Engineer: The target is an RcnB family protein from Sphingomonas rhizophila: MSRVFRETRRDMTVRDRWNSDWRNDRRYDWRRYRDYNRSLFYLGSYYDPFGYGYNRFQIGWSLWPSYYGQNYWINDPWQYRLPPAYGPYRWVRYWDDALLVNVYTGEVVDVLYSFFW

The starting nanobody, numbered sequentially, is: EVQLVESGGGLVQPGGSLRLSCAASGRTISTYNVGWFRQAPGQEREFVALISRSGYKTDYSDSAKGRFTISRDNAKNTVYLQMNSLKPEDTGVYFCAAGRDPSLHFAYWGQGTQVTVSS

The predicted pose of the binder on its target:
Amino acid sequence: MSRVFRETRRDMTVRDRWNSDWRNDRRYDWRRYRDYNRSLFYLGSYYDPFGYGYNRFQIGWSLWPSYYGQNYWINDPWQYRLPPAYGPYRWVRYWDDALLVNVYTGEVVDVLYSFFW
Amino acid sequence: EVQLVESGGGLVQPGGSLRLSCAASGRTISTYNVGWFRQAPGQEREFVALISRSGYKTDYSDSAKGRFTISRDNAKNTVYLQMNSLKPEDTGVYFCAAGRDPSLHFAYWGQGTQVTVSS
Repeated sequence: MSRVFRETRRDMTVRDRWNSDWRNDRRYDWRRYRDYNRSLFYLGSYYDPFGYGYNRFQIGWSLWPSYYGQNYWINDPWQYRLPPAYGPYRWVRYWDDALLVNVYTGEVVDVLYSFFW
Repeated sequence: EVQLVESGGGLVQPGGSLRLSCAASGRTISTYNVGWFRQAPGQEREFVALISRSGYKTDYSDSAKGRFTISRDNAKNTVYLQMNSLKPEDTGVYFCAAGRDPSLHFAYWGQGTQVTVSS
């Protein structure tokens, strides 16, 4: 069941939930965009907040809070042709992955592995 | 494998303090990330605090920040949770858990210790 903290829990409706339908929207054709904009996706070094190596985080996992601290946010998802995050969600960088994380629970609700170079 | 035993729970009045201990055996706790979780009756188990295996880094739930402090004593093979300014909503069974992955998917769990905050 949800790991949502009780006093910050909000009433979530079906229309508040994240879904992957954006992947069918041609505005967010990031694979083609990346092929024509390769240098944009070459990021600098990633510094793990705990000094750990890469772990392949999966949808449904809950991250430790420091992994989705503001220093790791992708502030302009459109720059990479990702959809805007809405409600409790934020796109974050994790090594070369882009993760969509619920910042109230830490839950990973979408992931693009090896998104960056 | 590592075995974990929690202790230090009890009955306390609101505003009071408790120190929980998570004693490890079988393996040294120094190679594990350790977390504290709590579960009230009828509720999901919820994250409270964690300390990395290096001991340099901690994270807390929003409810724990500023009131609770996690620490480790590798020489005693023990992790502590100091809980101050306790509230009735802190009532529940507190579990320690250990794992090597940097996620809330911990492999090893203790049996829990009861904390009750009531007047």

How does it sit?

Analyst: It covers a largely aromatic stretch of target loops and a short helix. Binder N33, L50, P102 and L104 surround target W64, while binder F47, K57 and D59 cover the patch formed by target F50, P65 and S66. Every structure and outcome here is computed, with no experiment behind it.

Engineer: The first step is S54P/H105N. Binder S54 in CDR2 has no steady contact, and H105 in CDR3 rests on target W61.

Analyst: Predicted affinity increases greatly, making this the reference. P54 meets target Y52, N105 hydrogen-bonds to the target S62 backbone, and binder S52 reaches target W64. Either edit could be responsible.

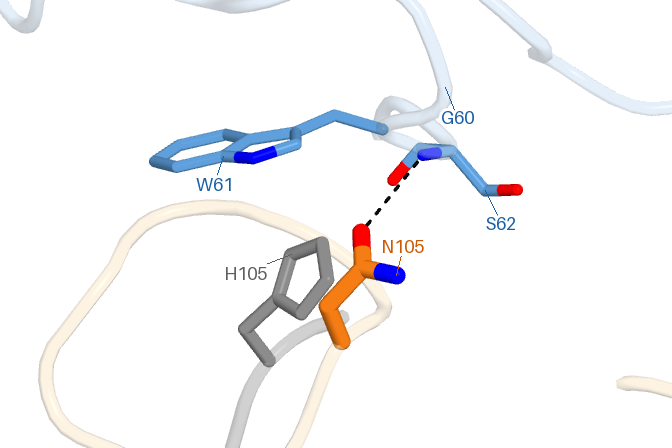
H105N near target G60, W61 and S62, with the old side chain gray, the new orange and target residues blue. In every panel, a dashed line is a polar contact in that particular model; some don't hold up in repeat predictions, and the text doesn't count them.

Engineer: What about P54G/S103N? P54 touches target Y52, and S103 in CDR3 touches target W61 and bonds to W64 through its backbone.

Analyst: Predicted binding is much weaker, with no reliable placement. Glycine removes the proline ring, but the edits aren't separated here.

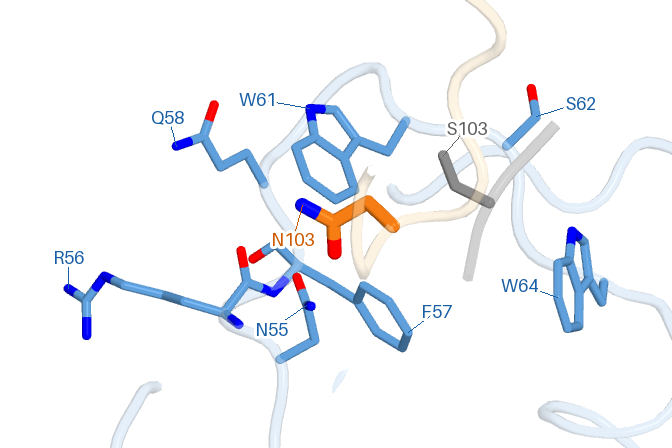
S103N, overlaid on the reference pose, near target F57, W61 and W64.

Engineer: And D59S/S103Y? D59 in CDR2 contacts target F50 and P65 and hydrogen-bonds to S66's side chain and backbone.

Analyst: The model finds this far less likely to bind and cannot place it confidently. Serine may fall short of target S66, or tyrosine may crowd CDR3.

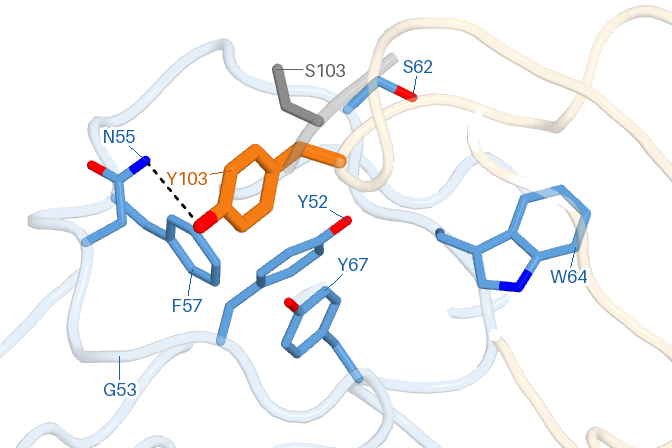
S103Y near target N55, F57 and W64.

Engineer: What does S103N do alone, beside target W61 and W64?

Analyst: It is predicted to be strongly deleterious, leaving the pose uncertain. In this background asparagine alone is enough, so the earlier loss can't be pinned on P54G.

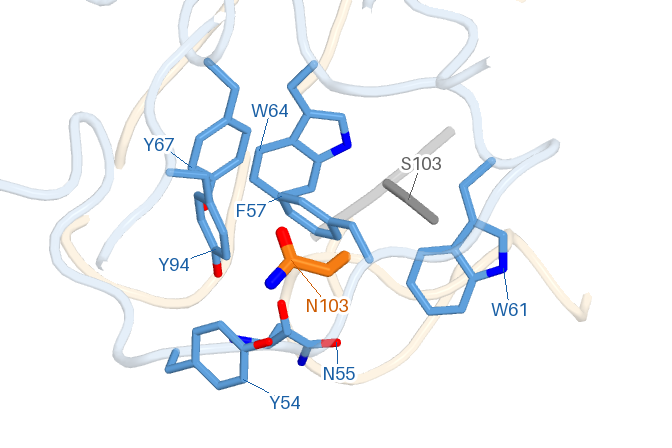
S103N, overlaid on the reference pose, near target N55, W61 and W64.

Engineer: Next is N33V/L50I. N33 in CDR1 hydrogen-bonds to target Y52, and both it and L50 in CDR2 touch target W64.

Analyst: Predicted affinity decreases sharply, and no dependable pose emerges. Valine cannot make that bond, and either branched replacement might fit the tryptophan poorly.

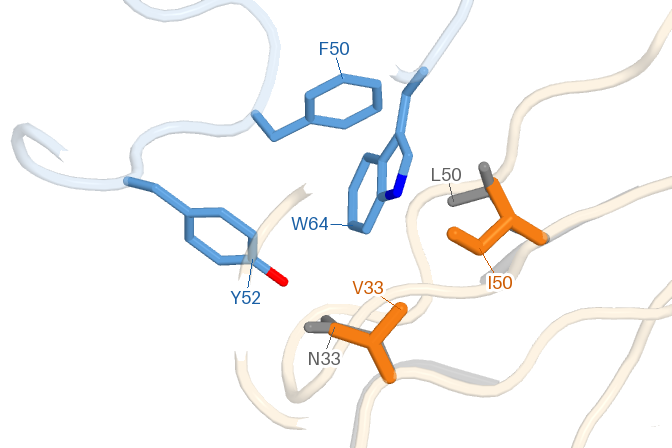
N33V/L50I near target F50, Y52 and W64.

Engineer: And S103F/L104T? Alongside S103's hold on target W61 and W64, L104 touches target S62 and W64 and pairs backbones with S62.

Analyst: It is predicted to bind far worse, without a trustworthy pose. Added bulk at 103 or lost hydrophobic surface at 104 could explain it.

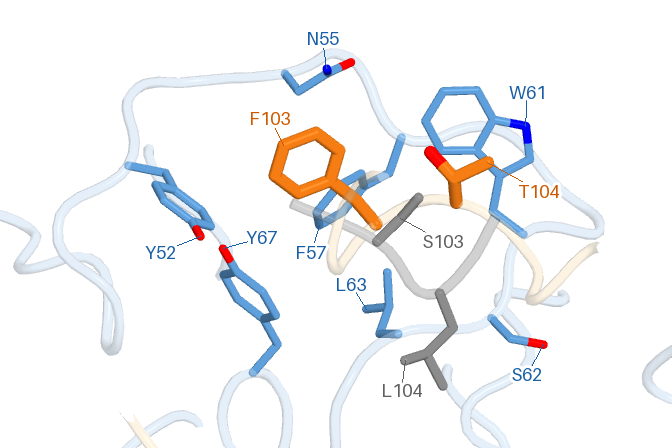
S103F/L104T near target W61, S62 and L63.

Engineer: N33S/N105A changes the residues that hydrogen-bond to target Y52 and the target S62 backbone. What follows?

Analyst: Predicted binding is again much weaker, and the placement is unresolved. Both amides disappear, plausibly taking their bonds along.

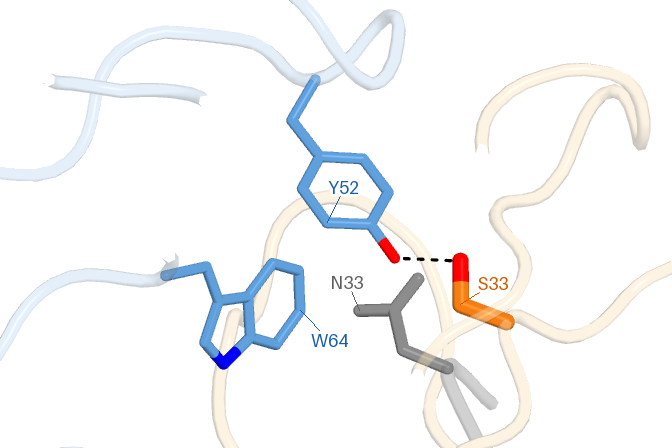
N33S near target Y52 and W64.

Engineer: What about G55R, at a CDR2 position without steady contact?

Analyst: It is predicted to be neutral, so the reference stays. R55 only grazes target F50 and G51, and the binder R100 backbone gains a bond to target Y52, apparently adding little.

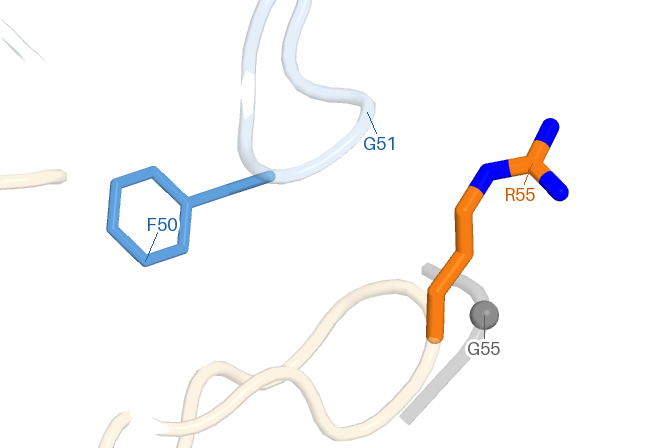
G55R near target F50 and G51.

Engineer: And D101R, where the CDR3 aspartate lies against target W61?

Analyst: Predicted affinity increases, and this becomes the reference. R101 touches the same tryptophan, so the contacts don't explain the gain. A long, cationic side chain may suit the aromatic ring better.

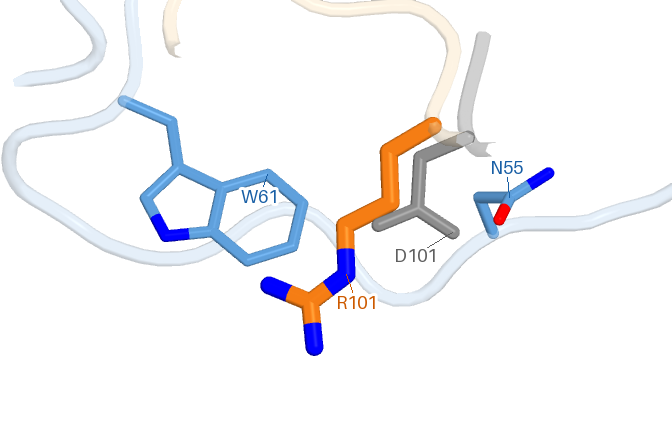
D101R near target N55 and W61.

Engineer: Now P102A/L104E. P102 nestles among target Y52, N55, F57, W64 and Y67, while L104 lies on target S62 and W64.

Analyst: The design is far less likely to bind, by the model, and has no settled pose. Charge beside the tryptophan may be costly, though the smaller alanine could contribute.

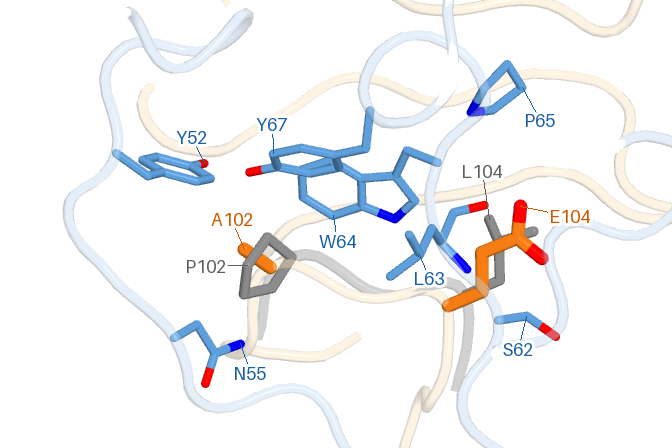
P102A/L104E near target Y52, S62 and W64.

Engineer: What if R101G removes the side chain touching target W61?

Analyst: It is predicted to bind worse. G101 loses that contact and merely brushes target W64, suggesting that reaching W61 matters.

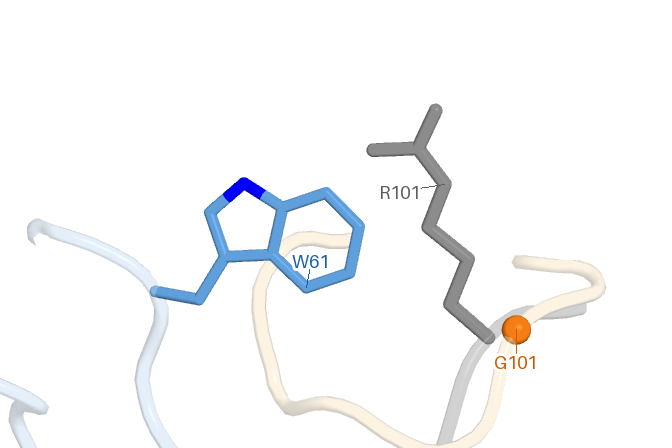
R101G near target W61.

Engineer: Then K57L/D59Y? Both CDR2 residues touch target F50, and D59 also holds target P65 and S66.

Analyst: Predicted affinity decreases steeply. Both replacements still touch target F50, and Y59 bonds to target S66, but the bond to that residue's backbone goes. The pose shifts, and binder 47 and 59 leave target P65, perhaps because tyrosine is too large.

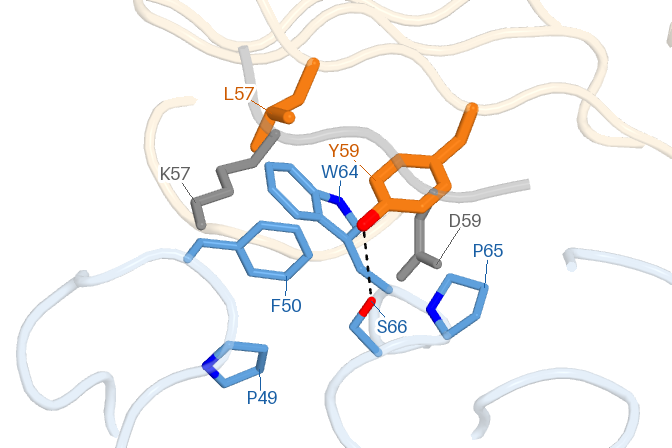
K57L/D59Y near target F50, P65 and S66.

Engineer: How about P102K, in the pocket of target Y52, N55, F57, W64 and Y67?

Analyst: Predicted binding is essentially unchanged. Lysine loses target F57 and Y67, binder S52 replaces N33 in bonding to target Y52, and binder E44 meets target R9. These changes may offset each other.

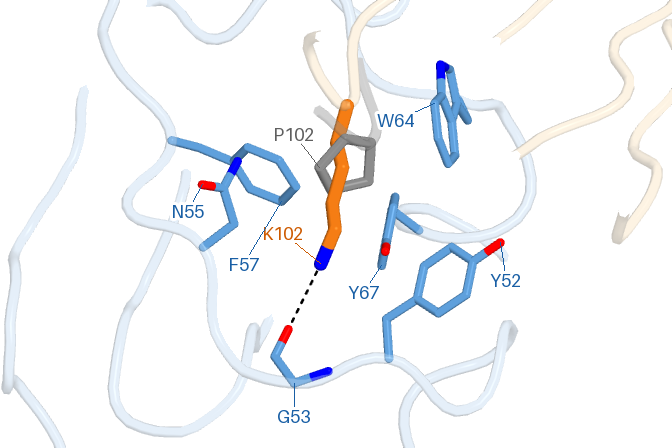
P102K near target Y52, N55 and W64.

Engineer: And P102F, in that same pocket?

Analyst: This too is predicted to be neutral, so proline stays. Phenylalanine keeps only target N55 and W64, and binder S52 again takes over the bond to target Y52. The site seems adaptable.

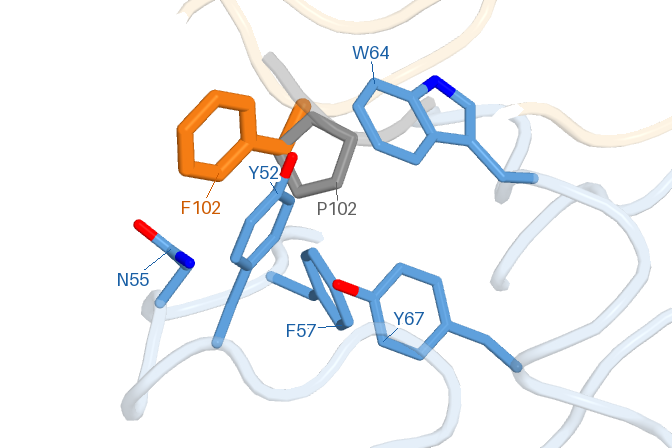
P102F near target N55, F57 and W64.

Engineer: What about L50F/S103A? L50 touches target W64, and in this reference S103's only contact is its backbone bond to that tryptophan.

Analyst: The pair is predicted to be highly deleterious, with no convincing pose. Phenylalanine may crowd the tryptophan, but alanine's share is unknown.

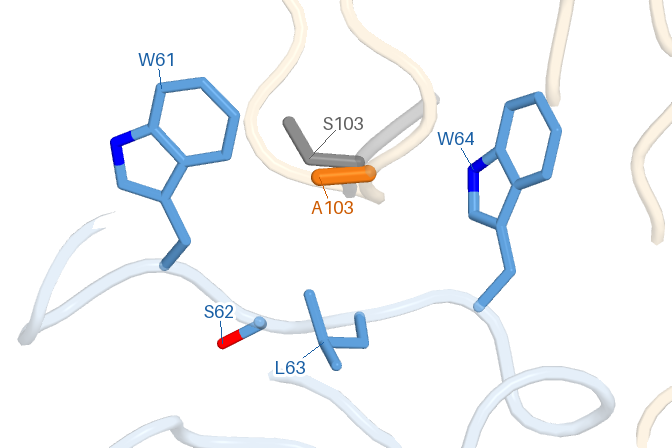
S103A near target W61, S62 and W64.

Engineer: And N33D/S103R? N33 bonds to target Y52, and both residues engage target W64.

Analyst: Predicted binding is far weaker. Yet the bonds survive, D33 lies against target Y52, and R103 adds target W61. Contacts don't explain this, though partly burying new charges might.

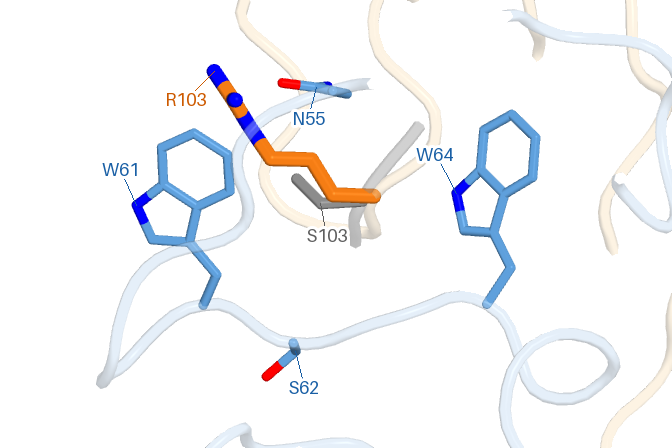
S103R near target W61, S62 and W64.

Engineer: P102H/S103T changes the pocket proline and its neighbor, which bonds to target W64. The result?

Analyst: It is predicted to bind much worse. H102 keeps only target Y52 and W64, while T103 retains the bond and adds target F57 and W61. Binder S52 replaces N33 in bonding to target Y52, as in the neutral proline edits, so threonine is suspect but unproven.

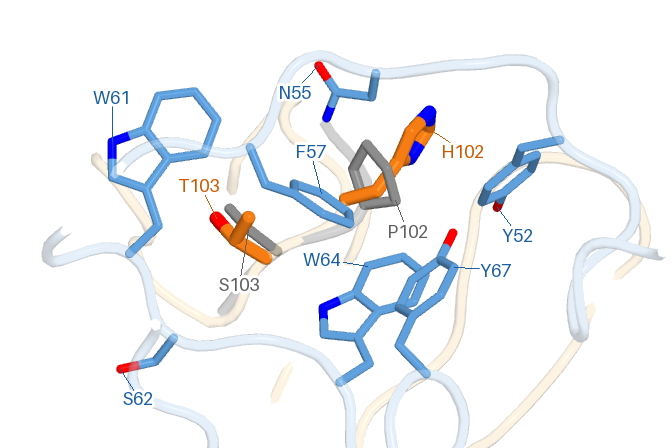
P102H/S103T near target Y52, F57, W61 and W64.

Engineer: What of R101Y/S103D, at the residues contacting target W61 and W64 respectively?

Analyst: Predicted affinity decreases greatly. Y101 leaves target W61 and only skims N55 and W64. D103 keeps its backbone bond and touches target W61, but binder N105 loses its bond to target S62. A disturbed CDR3 is a plausible cause.

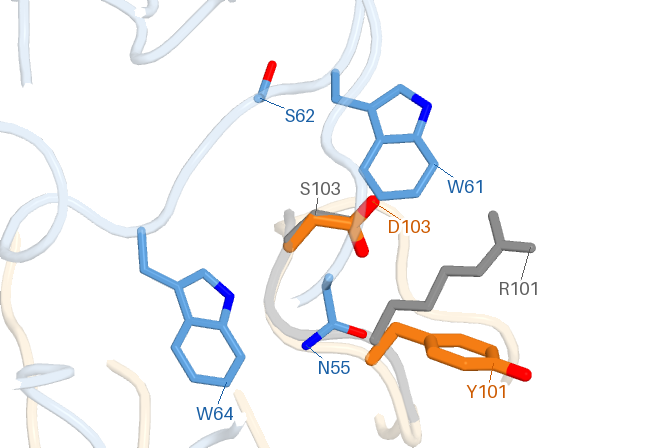
R101Y/S103D near target N55, W61 and W64.

Engineer: And G55R/S103N? G55 has no steady contact, and S103 bonds to target W64 through its backbone.

Analyst: Predicted binding is stronger, giving a new reference. R55 rests on target G51, and N103 keeps the bond while touching target W61. Binder L104 gains target L63, and P102 loses target Y67. Earlier, with D101 present, G55R was neutral and S103N strongly deleterious in the predictions, so the effect seems to depend on their pairing, on R101, or both.

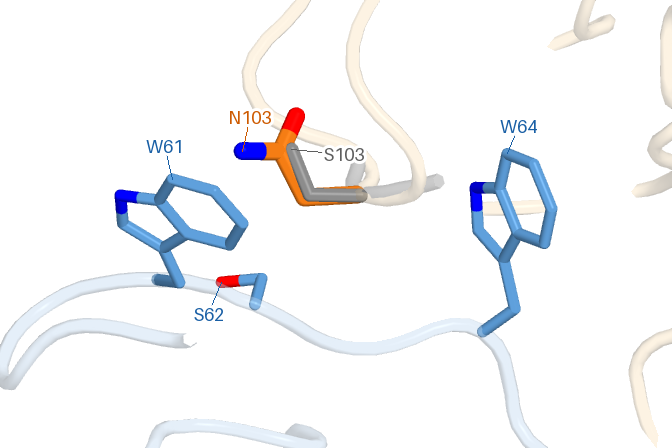
S103N near target W61, S62 and W64.

Engineer: Which design is best overall?

Analyst: That one, carrying S54P/G55R/D101R/S103N/H105N. It has a confidently modelled interface and is predicted to bind far better than the start: EVQLVESGGGLVQPGGSLRLSCAASGRTISTYNVGWFRQAPGQEREFVALISRPRYKTDYSDSAKGRFTISRDNAKNTVYLQMNSLKPEDTGVYFCAAGRRPNLNFAYWGQGTQVTVSS

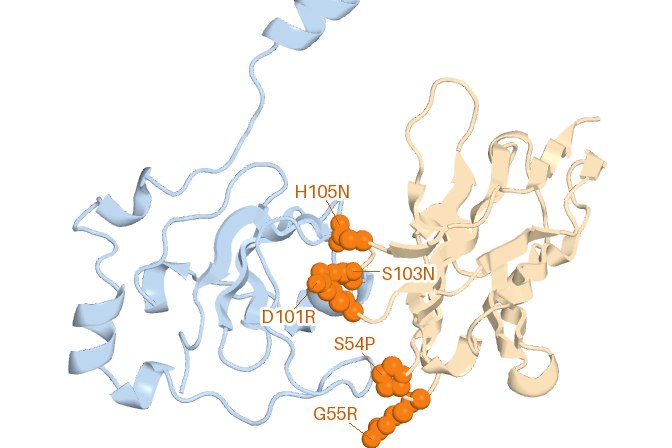
The final complex, with the target pale blue, the binder pale orange and side chains differing from the start as orange spheres.

Engineer: So what does this target want?

Analyst: The predictions favor enclosing target W64 with binder N33, L50, P102 and L104, while N33 bonds to target Y52 and P54 lies against it. They favor arginine at binder 101 against target W61, asparagine at 105 bonding to the target S62 backbone, and CDR3 backbone bonds to target S62 and W64. A short acidic side chain at binder 59 suits target S66, with binder K57 and F47 covering target F50 and P65.

Binder 102 tolerates lysine or phenylalanine without gain. Position 103 is delicate: keep serine, or use asparagine together with R55 and R101. Avoid glycine at 101, and be wary of replacing 33, 50, 59 or 104, although the evidence against changing those comes entirely from paired edits.